The target is Gp37, a protein from Actinomycetes, and the sequence used here may be a single domain of it. The binder is a minibinder of 73 residues whose first two helices, helix 1 and helix 2, supply the contacts.

Target sequence: MTTSRVPDLIDALVAALQASGGLTGVKVVDGPVVTDSAAEEWVFVGYDGDPEGDFTAATAQQEWAGLGAKKKNEDITVTCAVLVQRGSTDVRACRVRTYEVLAAVESVLRADPSLGFPTPTVCAVTEHAFHPEQTPDGIQGRLPFTVTCTTRI

The site on the target is mostly loop. One stretch runs from Pro32 to Glu40, with nonpolar Val33 and Val34 leading into Thr35, Asp36, Ser37 and two alanines. A second runs from Tyr47 to Phe55 and includes Pro51 and Glu52. Strand residues Trp42, Leu83, Gln85 and Gln140 complete the surface, so greasy patches sit close to acidic ones.

Starting binder: GKAERARLRKEMWALLEVLFNALQRFFREAKRELERRGASGEELELLERARKAAHRFTYDAQMGLGAEARRDQ

Here is the predicted structure of the unmutated complex.
């Protein structure tokens, strides 16, 4: 068995997002990696898109699930981000598309909030913040968000 | 030409990946060493600024190569 569901959760989240037809054309990646970057639209799992950040991928809190229980409740927060790059300066269009991508992520979780894990397991998008930036190569929308998961191990 | 530029970009992305991993290791180890030696908050802040600048550089290079790749399509 494991001491945390974090590794399997990250893997399951990446797989579910990569398999989603709602994210066609969006490059879903695990963590803060340098990769083929011709893509204009990204979802990072385990990275908030801030190159100057601390690269925290996930945090978790655990506690026993009651007296006499041999299982623990685990509350997980996975750091994620949407990144949308455009060759124009149109902030509004970039903002709209960035939130459309987040909505597609949310749809995956609404369709399968347990991500295949045993009951009780519930995952959701819970926090997000939109950061537009005009860059030399056009408008960039960075939308860090969190996926929280309440589960039992 | 176009094919040569694509090969060069791919090589540069591979090198940037190596650099990214090396920077994470370097700054993690440097911070641990400064803390062991009792470095001041000011000294640790200078290291943190250097870390941010290094990672900003790698990120900007990756994004710039992506923009160039899109223009070549």
């Amino acid at each position: 068995m494991t001491t945390s569901r974090v590794p399997d959760l990250i893997d399951a989240l990446v797989a579910a997002l990569q398999a989603s037809g709602g994210l066609t054309g969006v490059k879903v990646v695990d963590g803060p990696v340098v990769t083929d970057s011709a893509a204009e639209e990204w979802v990072f799992v385990g990275y908030d898109g801030d190159p100057e950040g601390d690269f925290t991928a996930a945090t978790a809190q655990q506690e026993w699930a009651g007296l006499g229980a041999k299982k623990k409740n685990e509350d997980i927060t996975v750091t994620c981000a949407v990144l949308v790059q455009r060759g124009s300066t149109d902030v509004r269009a970039c903002r709209v598309r960035t939130y459309e991508v987040l909505a597609a992520v949310e749809s995956v979780l609404r369709a399968d909030p347990s991500l295949g894990f045993p009951t009780p397991t519930v995952c959701a998008v819970t926090e997000h913040a939109f950061h537009p930036e005009q860059t030399p190569d056009g408008i960039q929308g960075r939308l860090p968000f969190t996926v929280t998961c309440t589960t039992r191990i | 030409g176009k094919a040569e530029r694509a090969r060069l970009r791919k090589e540069m992305w591979a090198l940037l990946e190596v650099l990214f991993n090396a920077l994470q290791r370097f700054f993690r180890e440097a911070k641990r060493e400064l803390e062991r030696r009792g470095a001041s908050g000011e000294e640790l802040e200078l290291l943190e600024r250097a870390r941010k600048a290094a990672h900003r550089f790698t990120y900007d290079a990756q994004m710039g190569l992506g923009a160039e790749a899109r223009r070549d399509q």

In the starting model, binder Phe20 rests against Pro32, Val34 and Phe55, while binder Arg56 and Arg70 pair with Glu52 and Glu40. The structures are computed, and so is every outcome below: each is a model's score of a predicted interface, with no experiment behind it. Each variant is compared with the incumbent, the best design up to that point.

Could you give a verdict on tyrosine 59 to phenylalanine, in helix 2: a help, a hindrance, or neither for binding the target?

Result: A help, by prediction, and the mutation is carried forward. Tyr59 touches target Pro51 and hydrogen-bonds to Gln140. Phe59 gives up that bond but keeps Pro51, which binder His55 and Arg56 now touch too. A likely reason is that a less polar ring suits the proline better.

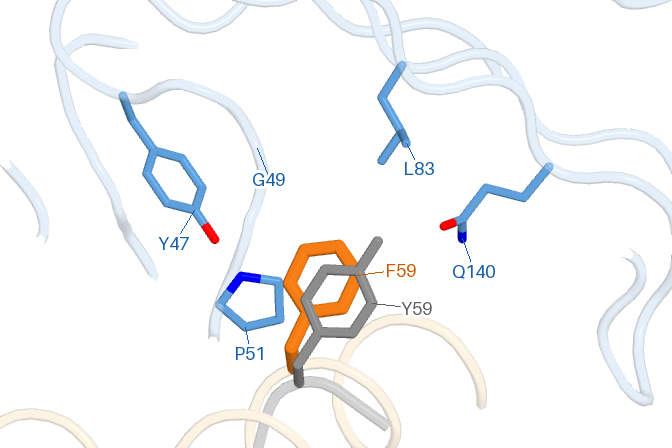
Tyrosine 59 to phenylalanine, with the old side chain in gray, the new one in orange and target residues, including Pro51 and Gln140, in blue. Here and below, any dashes link polar atoms that lie close in one sampled model; only those that persist from model to model count as bonds in the text.

Can you tell me whether binding gets worse or better with a helix 2 variant combining arginine 51 to valine, lysine 52 to arginine, phenylalanine 59 to asparagine and glutamine 62 to asparagine?

Result: Worse, most likely, and by a large margin, so the incumbent stays. There, Arg51 hydrogen-bonds to the backbone of target Glu52 and Gly53, Lys52 lies against Glu52, Phe59 meets Pro51 and Gln62 meets Val34. The variant's predicted pose is too uncertain to read new contacts from. Losing Arg51's bonds and Phe59's nonpolar ring may both hurt, but the four mutations can't be separated.

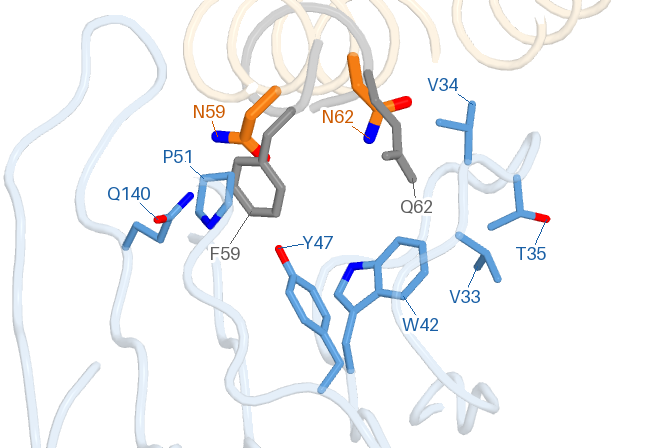
Phenylalanine 59 to asparagine and glutamine 62 to asparagine, laid onto the earlier design's pose near target Val34, Thr35 and Pro51.

Does the arginine 71 to phenylalanine variant, changed near the end of helix 2, weaken or strengthen the binder's association with the target?

Result: It does neither, as modelled, and the incumbent stays. Arg71 forms a salt bridge with target Asp137, whereas Phe71 has no steady contact. Binder Ala67 also loses touch with Asp137. The level score suggests that this charge pair contributes little.

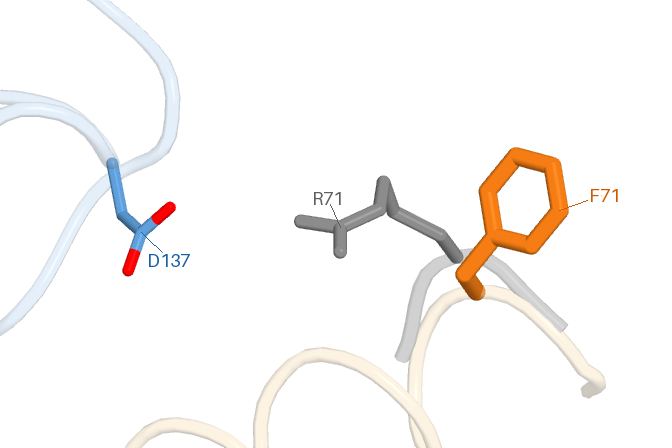
Arginine 71 to phenylalanine, beside target Asp137.

Does a variant with lysine 10 to arginine and phenylalanine 20 to threonine in helix 1, plus arginine 56 to leucine and methionine 63 to glutamine in helix 2, hold on to the target more tightly?

Result: Seemingly not; its predicted grip loosens greatly, and none of the four is kept. In the incumbent, Lys10 pairs with target Asp36, Phe20 covers Pro32, Val34 and Phe55, Arg56 pairs with Glu52, and Met63 reaches Trp42, Leu83 and Gln85. The new pose is unreliable. Three of the mutations remove either nonpolar bulk or a charge matched to the target, which may explain the drop, though no single one can be blamed.

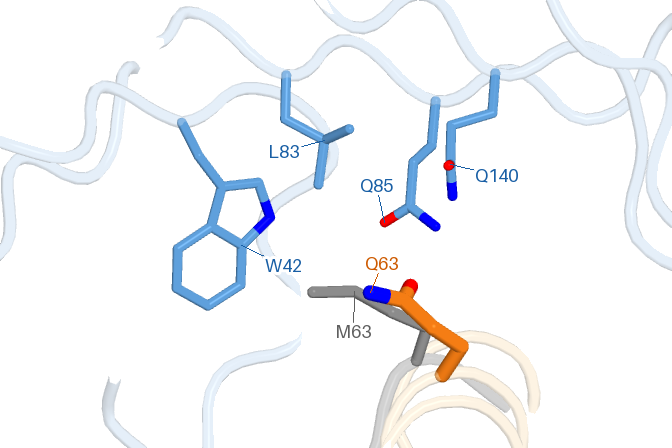
Methionine 63 to glutamine, laid onto the earlier design's pose near target Trp42, Leu83 and Gln85.

Does combining glutamate 17 to methionine and glutamine 24 to leucine in helix 1 with lysine 52 to arginine and arginine 56 to threonine in helix 2 disrupt the binder's association with the target?

Result: Yes, association is predicted to be strongly disrupted, and the incumbent stands. Its Glu17 touches target Val34, Gln24 touches Phe55, Lys52 touches Glu52, and Arg56 both touches Pro51 and pairs with Glu52. Again the variant has no dependable pose. Threonine can't replace arginine's positive charge beside Glu52, a plausible part of the loss, but the set doesn't isolate it.

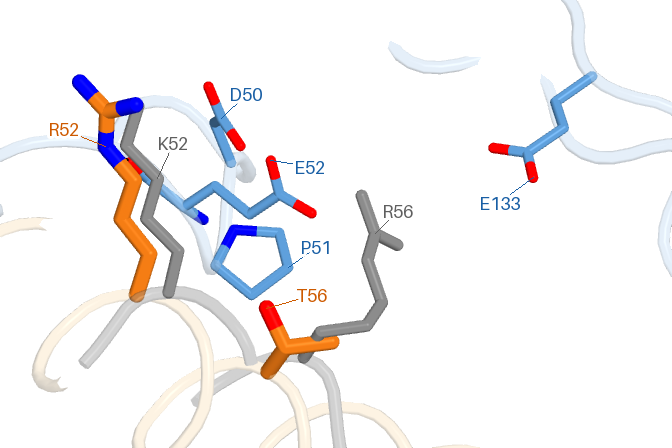
Lysine 52 to arginine and arginine 56 to threonine, near target Pro51 and Glu52.

How does the glutamate 17 to phenylalanine variant, a lone mutation in helix 1, fare against the target compared with the incumbent?

Result: It fares worse, by prediction, and is dropped. Both Glu17 and Phe17 lie against target Val34, so the listed contacts don't explain the decline. Extra nonpolar surface alone evidently earns nothing here.

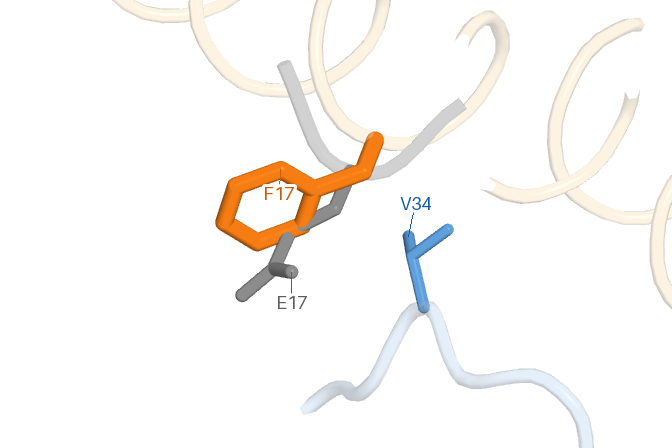
Glutamate 17 to phenylalanine, beside target Val34.

What is the verdict on glutamine 73 to valine, at the binder's last residue: a help, a hindrance, or neither?

Result: Neither, really, in the model's view, and the incumbent stays. Gln73 only grazes target Ala38, and Val73 makes no lasting contact. Elsewhere, Gln62 gains a hydrogen bond to the backbone of Val33 while Lys10 loses its salt bridge with Asp36. The chain end appears to matter little.

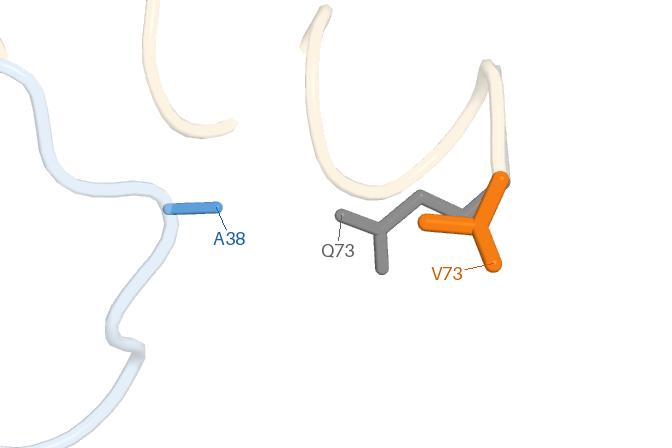
Glutamine 73 to valine, near target Ala38.

Does binding to the target get worse or better with histidine 55 to tyrosine, in helix 2?

Result: Most likely neither, so the incumbent is unchanged. His55 and Tyr55 both lie against target Pro51 and Phe55. Both side chains are aromatic, which probably lets one stand in for the other.

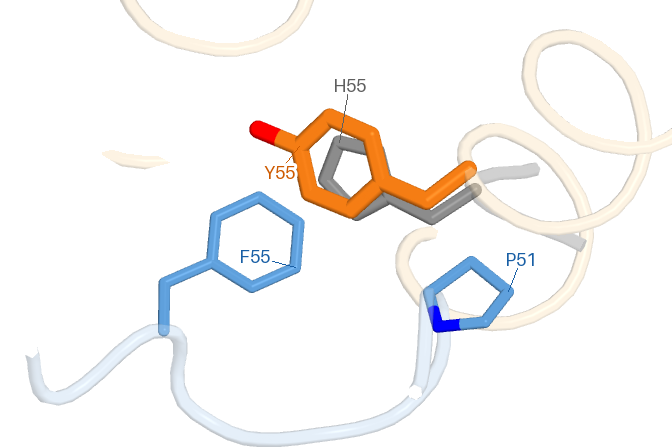
Histidine 55 to tyrosine, between target Pro51 and Phe55.

Does glutamine 62 to serine, in helix 2, weaken or strengthen the association of the binder with the target?

Result: It strengthens it, by prediction, and Ser62 joins Phe59 in the new incumbent. Gln62 touches only target Val34. Ser62 touches Val34 and Thr35, and its side chain hydrogen-bonds to Thr35's backbone and side chain; the backbone of Ser62 bonds to Thr35 as well. A small polar side chain seems to suit this spot, even though Lys10's salt bridge with Asp36 is lost.

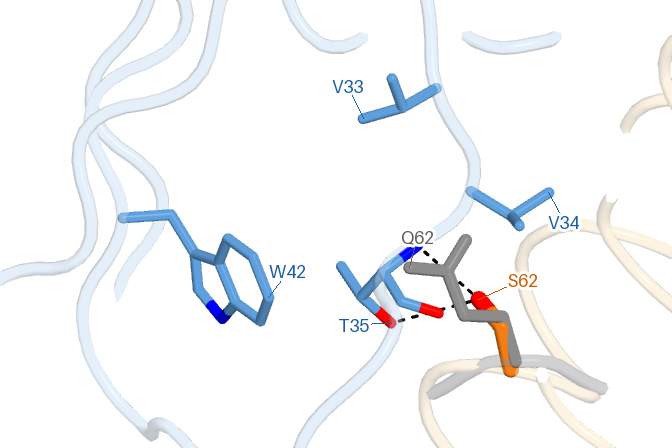
Glutamine 62 to serine, near target Val34 and Thr35.

Does a variant with tryptophan 13 to valine and glutamate 17 to arginine in helix 1, plus histidine 55 to phenylalanine and threonine 58 to isoleucine in helix 2, hold on to the target more tightly?

Result: Seemingly yes, in the model, and all four mutations are carried forward. Trp13 lies against target Asp36 and Ser37; Val13 meets Thr35 and Asp36. Arg17 adds a hydrogen bond to Val34's backbone, Phe55 keeps Pro51 and Phe55, and position 58 still only brushes Val34. Lys10 regains its salt bridge with Asp36, and Arg9 now touches that residue. The new contacts around Asp36 may help, but credit belongs to the group.

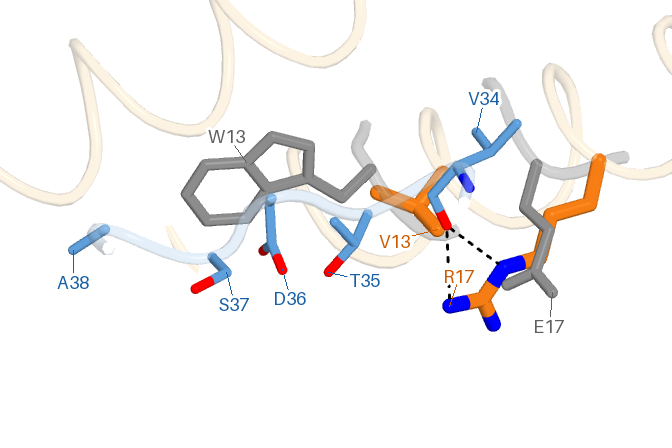
Tryptophan 13 to valine and glutamate 17 to arginine, near target Val34, Thr35 and Asp36.

Does arginine 70 to leucine, late in helix 2, disrupt the binder's association with the target?

Result: Yes, association is strongly disrupted, by prediction, and Arg70 stays. Arg70 hydrogen-bonds to the backbone of target Ala38 and Ala39 and forms a salt bridge with Glu40. Leu70 still touches Ala38 and Glu40 but can do neither of those things. The likely cost is an acidic residue and backbone groups left without their partner.

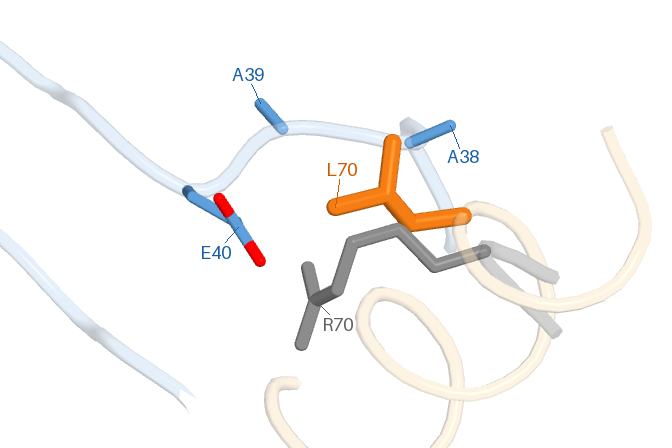
Arginine 70 to leucine, near target Ala38, Ala39 and Glu40.

How does arginine 17 to lysine, in helix 1, fare against the target compared with the incumbent?

Result: It fares about equally, as modelled, so Arg17 remains. Arg17 touches target Val34 and hydrogen-bonds to its backbone; Lys17 keeps only the touch. The bond therefore looks dispensable, and the shared positive charge may be what keeps the two level.

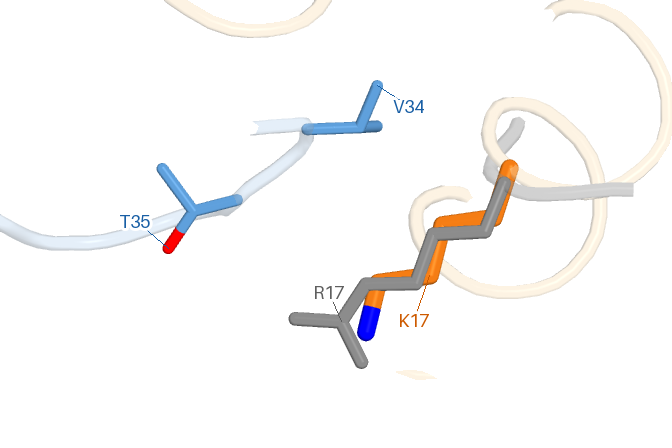
Arginine 17 to lysine, near target Val34 and Thr35.

What is the verdict on alanine 69 to leucine, in helix 2: a help, a hindrance, or neither?

Result: A hindrance, by prediction, and Ala69 stays. Ala69 lightly meets target Asp36 and Ala38. Leu69 presses more firmly on Ala38, but Arg9 loses its contact with Asp36. The larger side chain may fit poorly in a tight space.

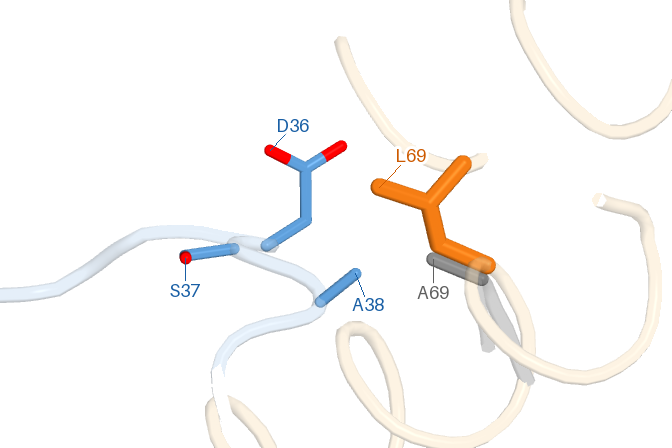
Alanine 69 to leucine, near target Asp36, Ser37 and Ala38.

Is binding worse or better with leucine 65 to asparagine, in helix 2?

Result: Worse, most likely, and by a wide margin, so Leu65 stays. Leu65 lies against target Asp36, while Asn65 makes only faint contact with Thr35 and Asp36. Arg9 and Lys10 both lose Asp36 too. Asparagine is smaller and more polar, and probably can't replace leucine's nonpolar bulk.

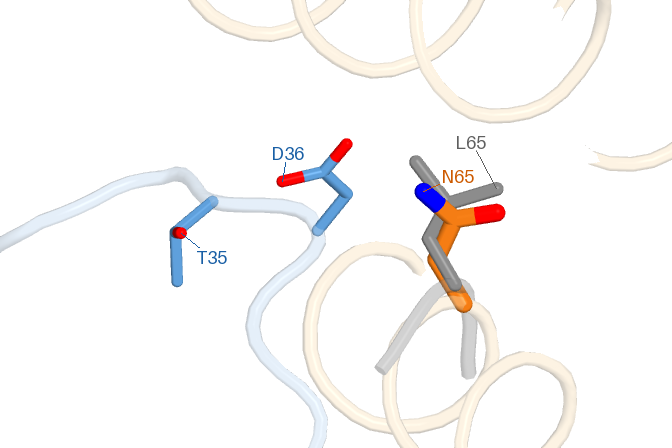
Leucine 65 to asparagine, near target Thr35 and Asp36.

Does valine 13 to tyrosine, in helix 1, weaken or strengthen the binder's association with the target?

Result: It weakens it greatly, by prediction, and Val13 stays. Tyr13 keeps Thr35 and Asp36 and even adds a hydrogen bond to the backbone of target Ser37. Yet Arg9 and Lys10 lose their contacts with Asp36, which may be part of the cost. The contacts don't fully account for so large a drop.

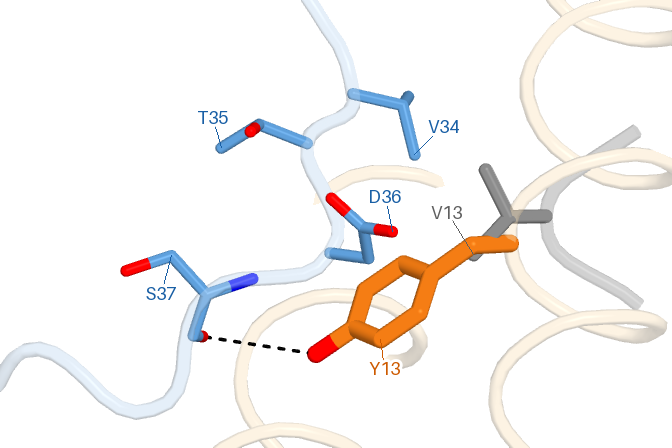
Valine 13 to tyrosine, near target Thr35, Asp36 and Ser37.

Does the glycine 66 to tyrosine variant, in helix 2, hold on to the target more tightly?

Result: Seemingly not; its predicted grip loosens greatly, and Gly66 stays. Gly66 scarcely meets the target, whereas Tyr66 touches Thr35, Ser37 and Trp42 and hydrogen-bonds to Thr35. Meanwhile Arg9 and Lys10 lose contacts with Asp36, and Phe20 loses Val34. A bulky ring in place of no side chain probably crowds the interface.

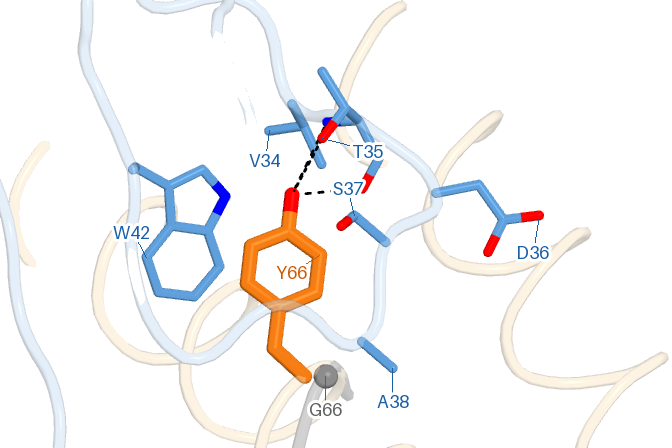
Glycine 66 to tyrosine, near target Thr35, Ser37 and Trp42.

The best design overall is therefore the incumbent carrying Val13, Arg17, Phe55, Ile58, Phe59 and Ser62. It is predicted to be far better than the start.

Final binder: GKAERARLRKEMVALLRVLFNALQRFFREAKRELERRGASGEELELLERARKAAFRFIFDASMGLGAEARRDQ

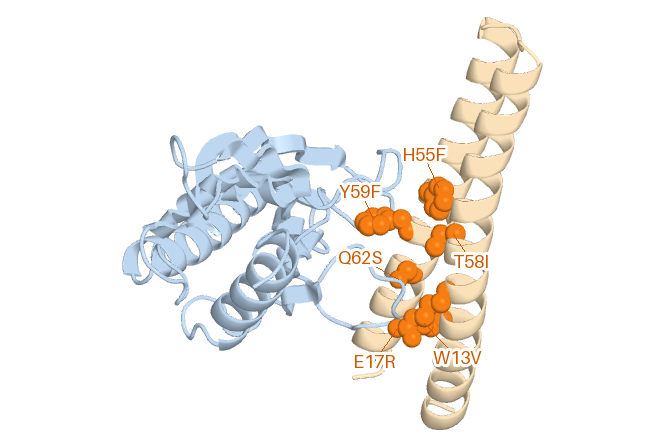
The whole final complex, with the target in pale blue, the binder in pale orange and the side chains that differ from the start as orange spheres.

What does this target want from a binder? The predictions favor arginine at position 70, where the charge and hydrogen bonds answer Glu40 and its neighboring backbone. Phenylalanine at 59 suits Pro51, and an aromatic residue at 55 serves well against Pro51 and Phe55. Serine at 62 fits the polar surface of Thr35, and leucine at 65 is worth keeping beside Asp36. At 17, arginine and lysine score alike, while phenylalanine does worse than the original glutamate.

Phe20, Met63, Arg51 and Arg56 also look worth keeping for their nonpolar or charged contacts, though they change only in groups, so their individual worth is unproven. Bulk needs care where helix 2 runs close to the target: leucine at 69 and tyrosine at 66 both lose ground, as does tyrosine at 13 in helix 1. The broader lesson is that an added contact or hydrogen bond isn't a gain in itself; the predictions favor mutations that leave the surrounding interface intact.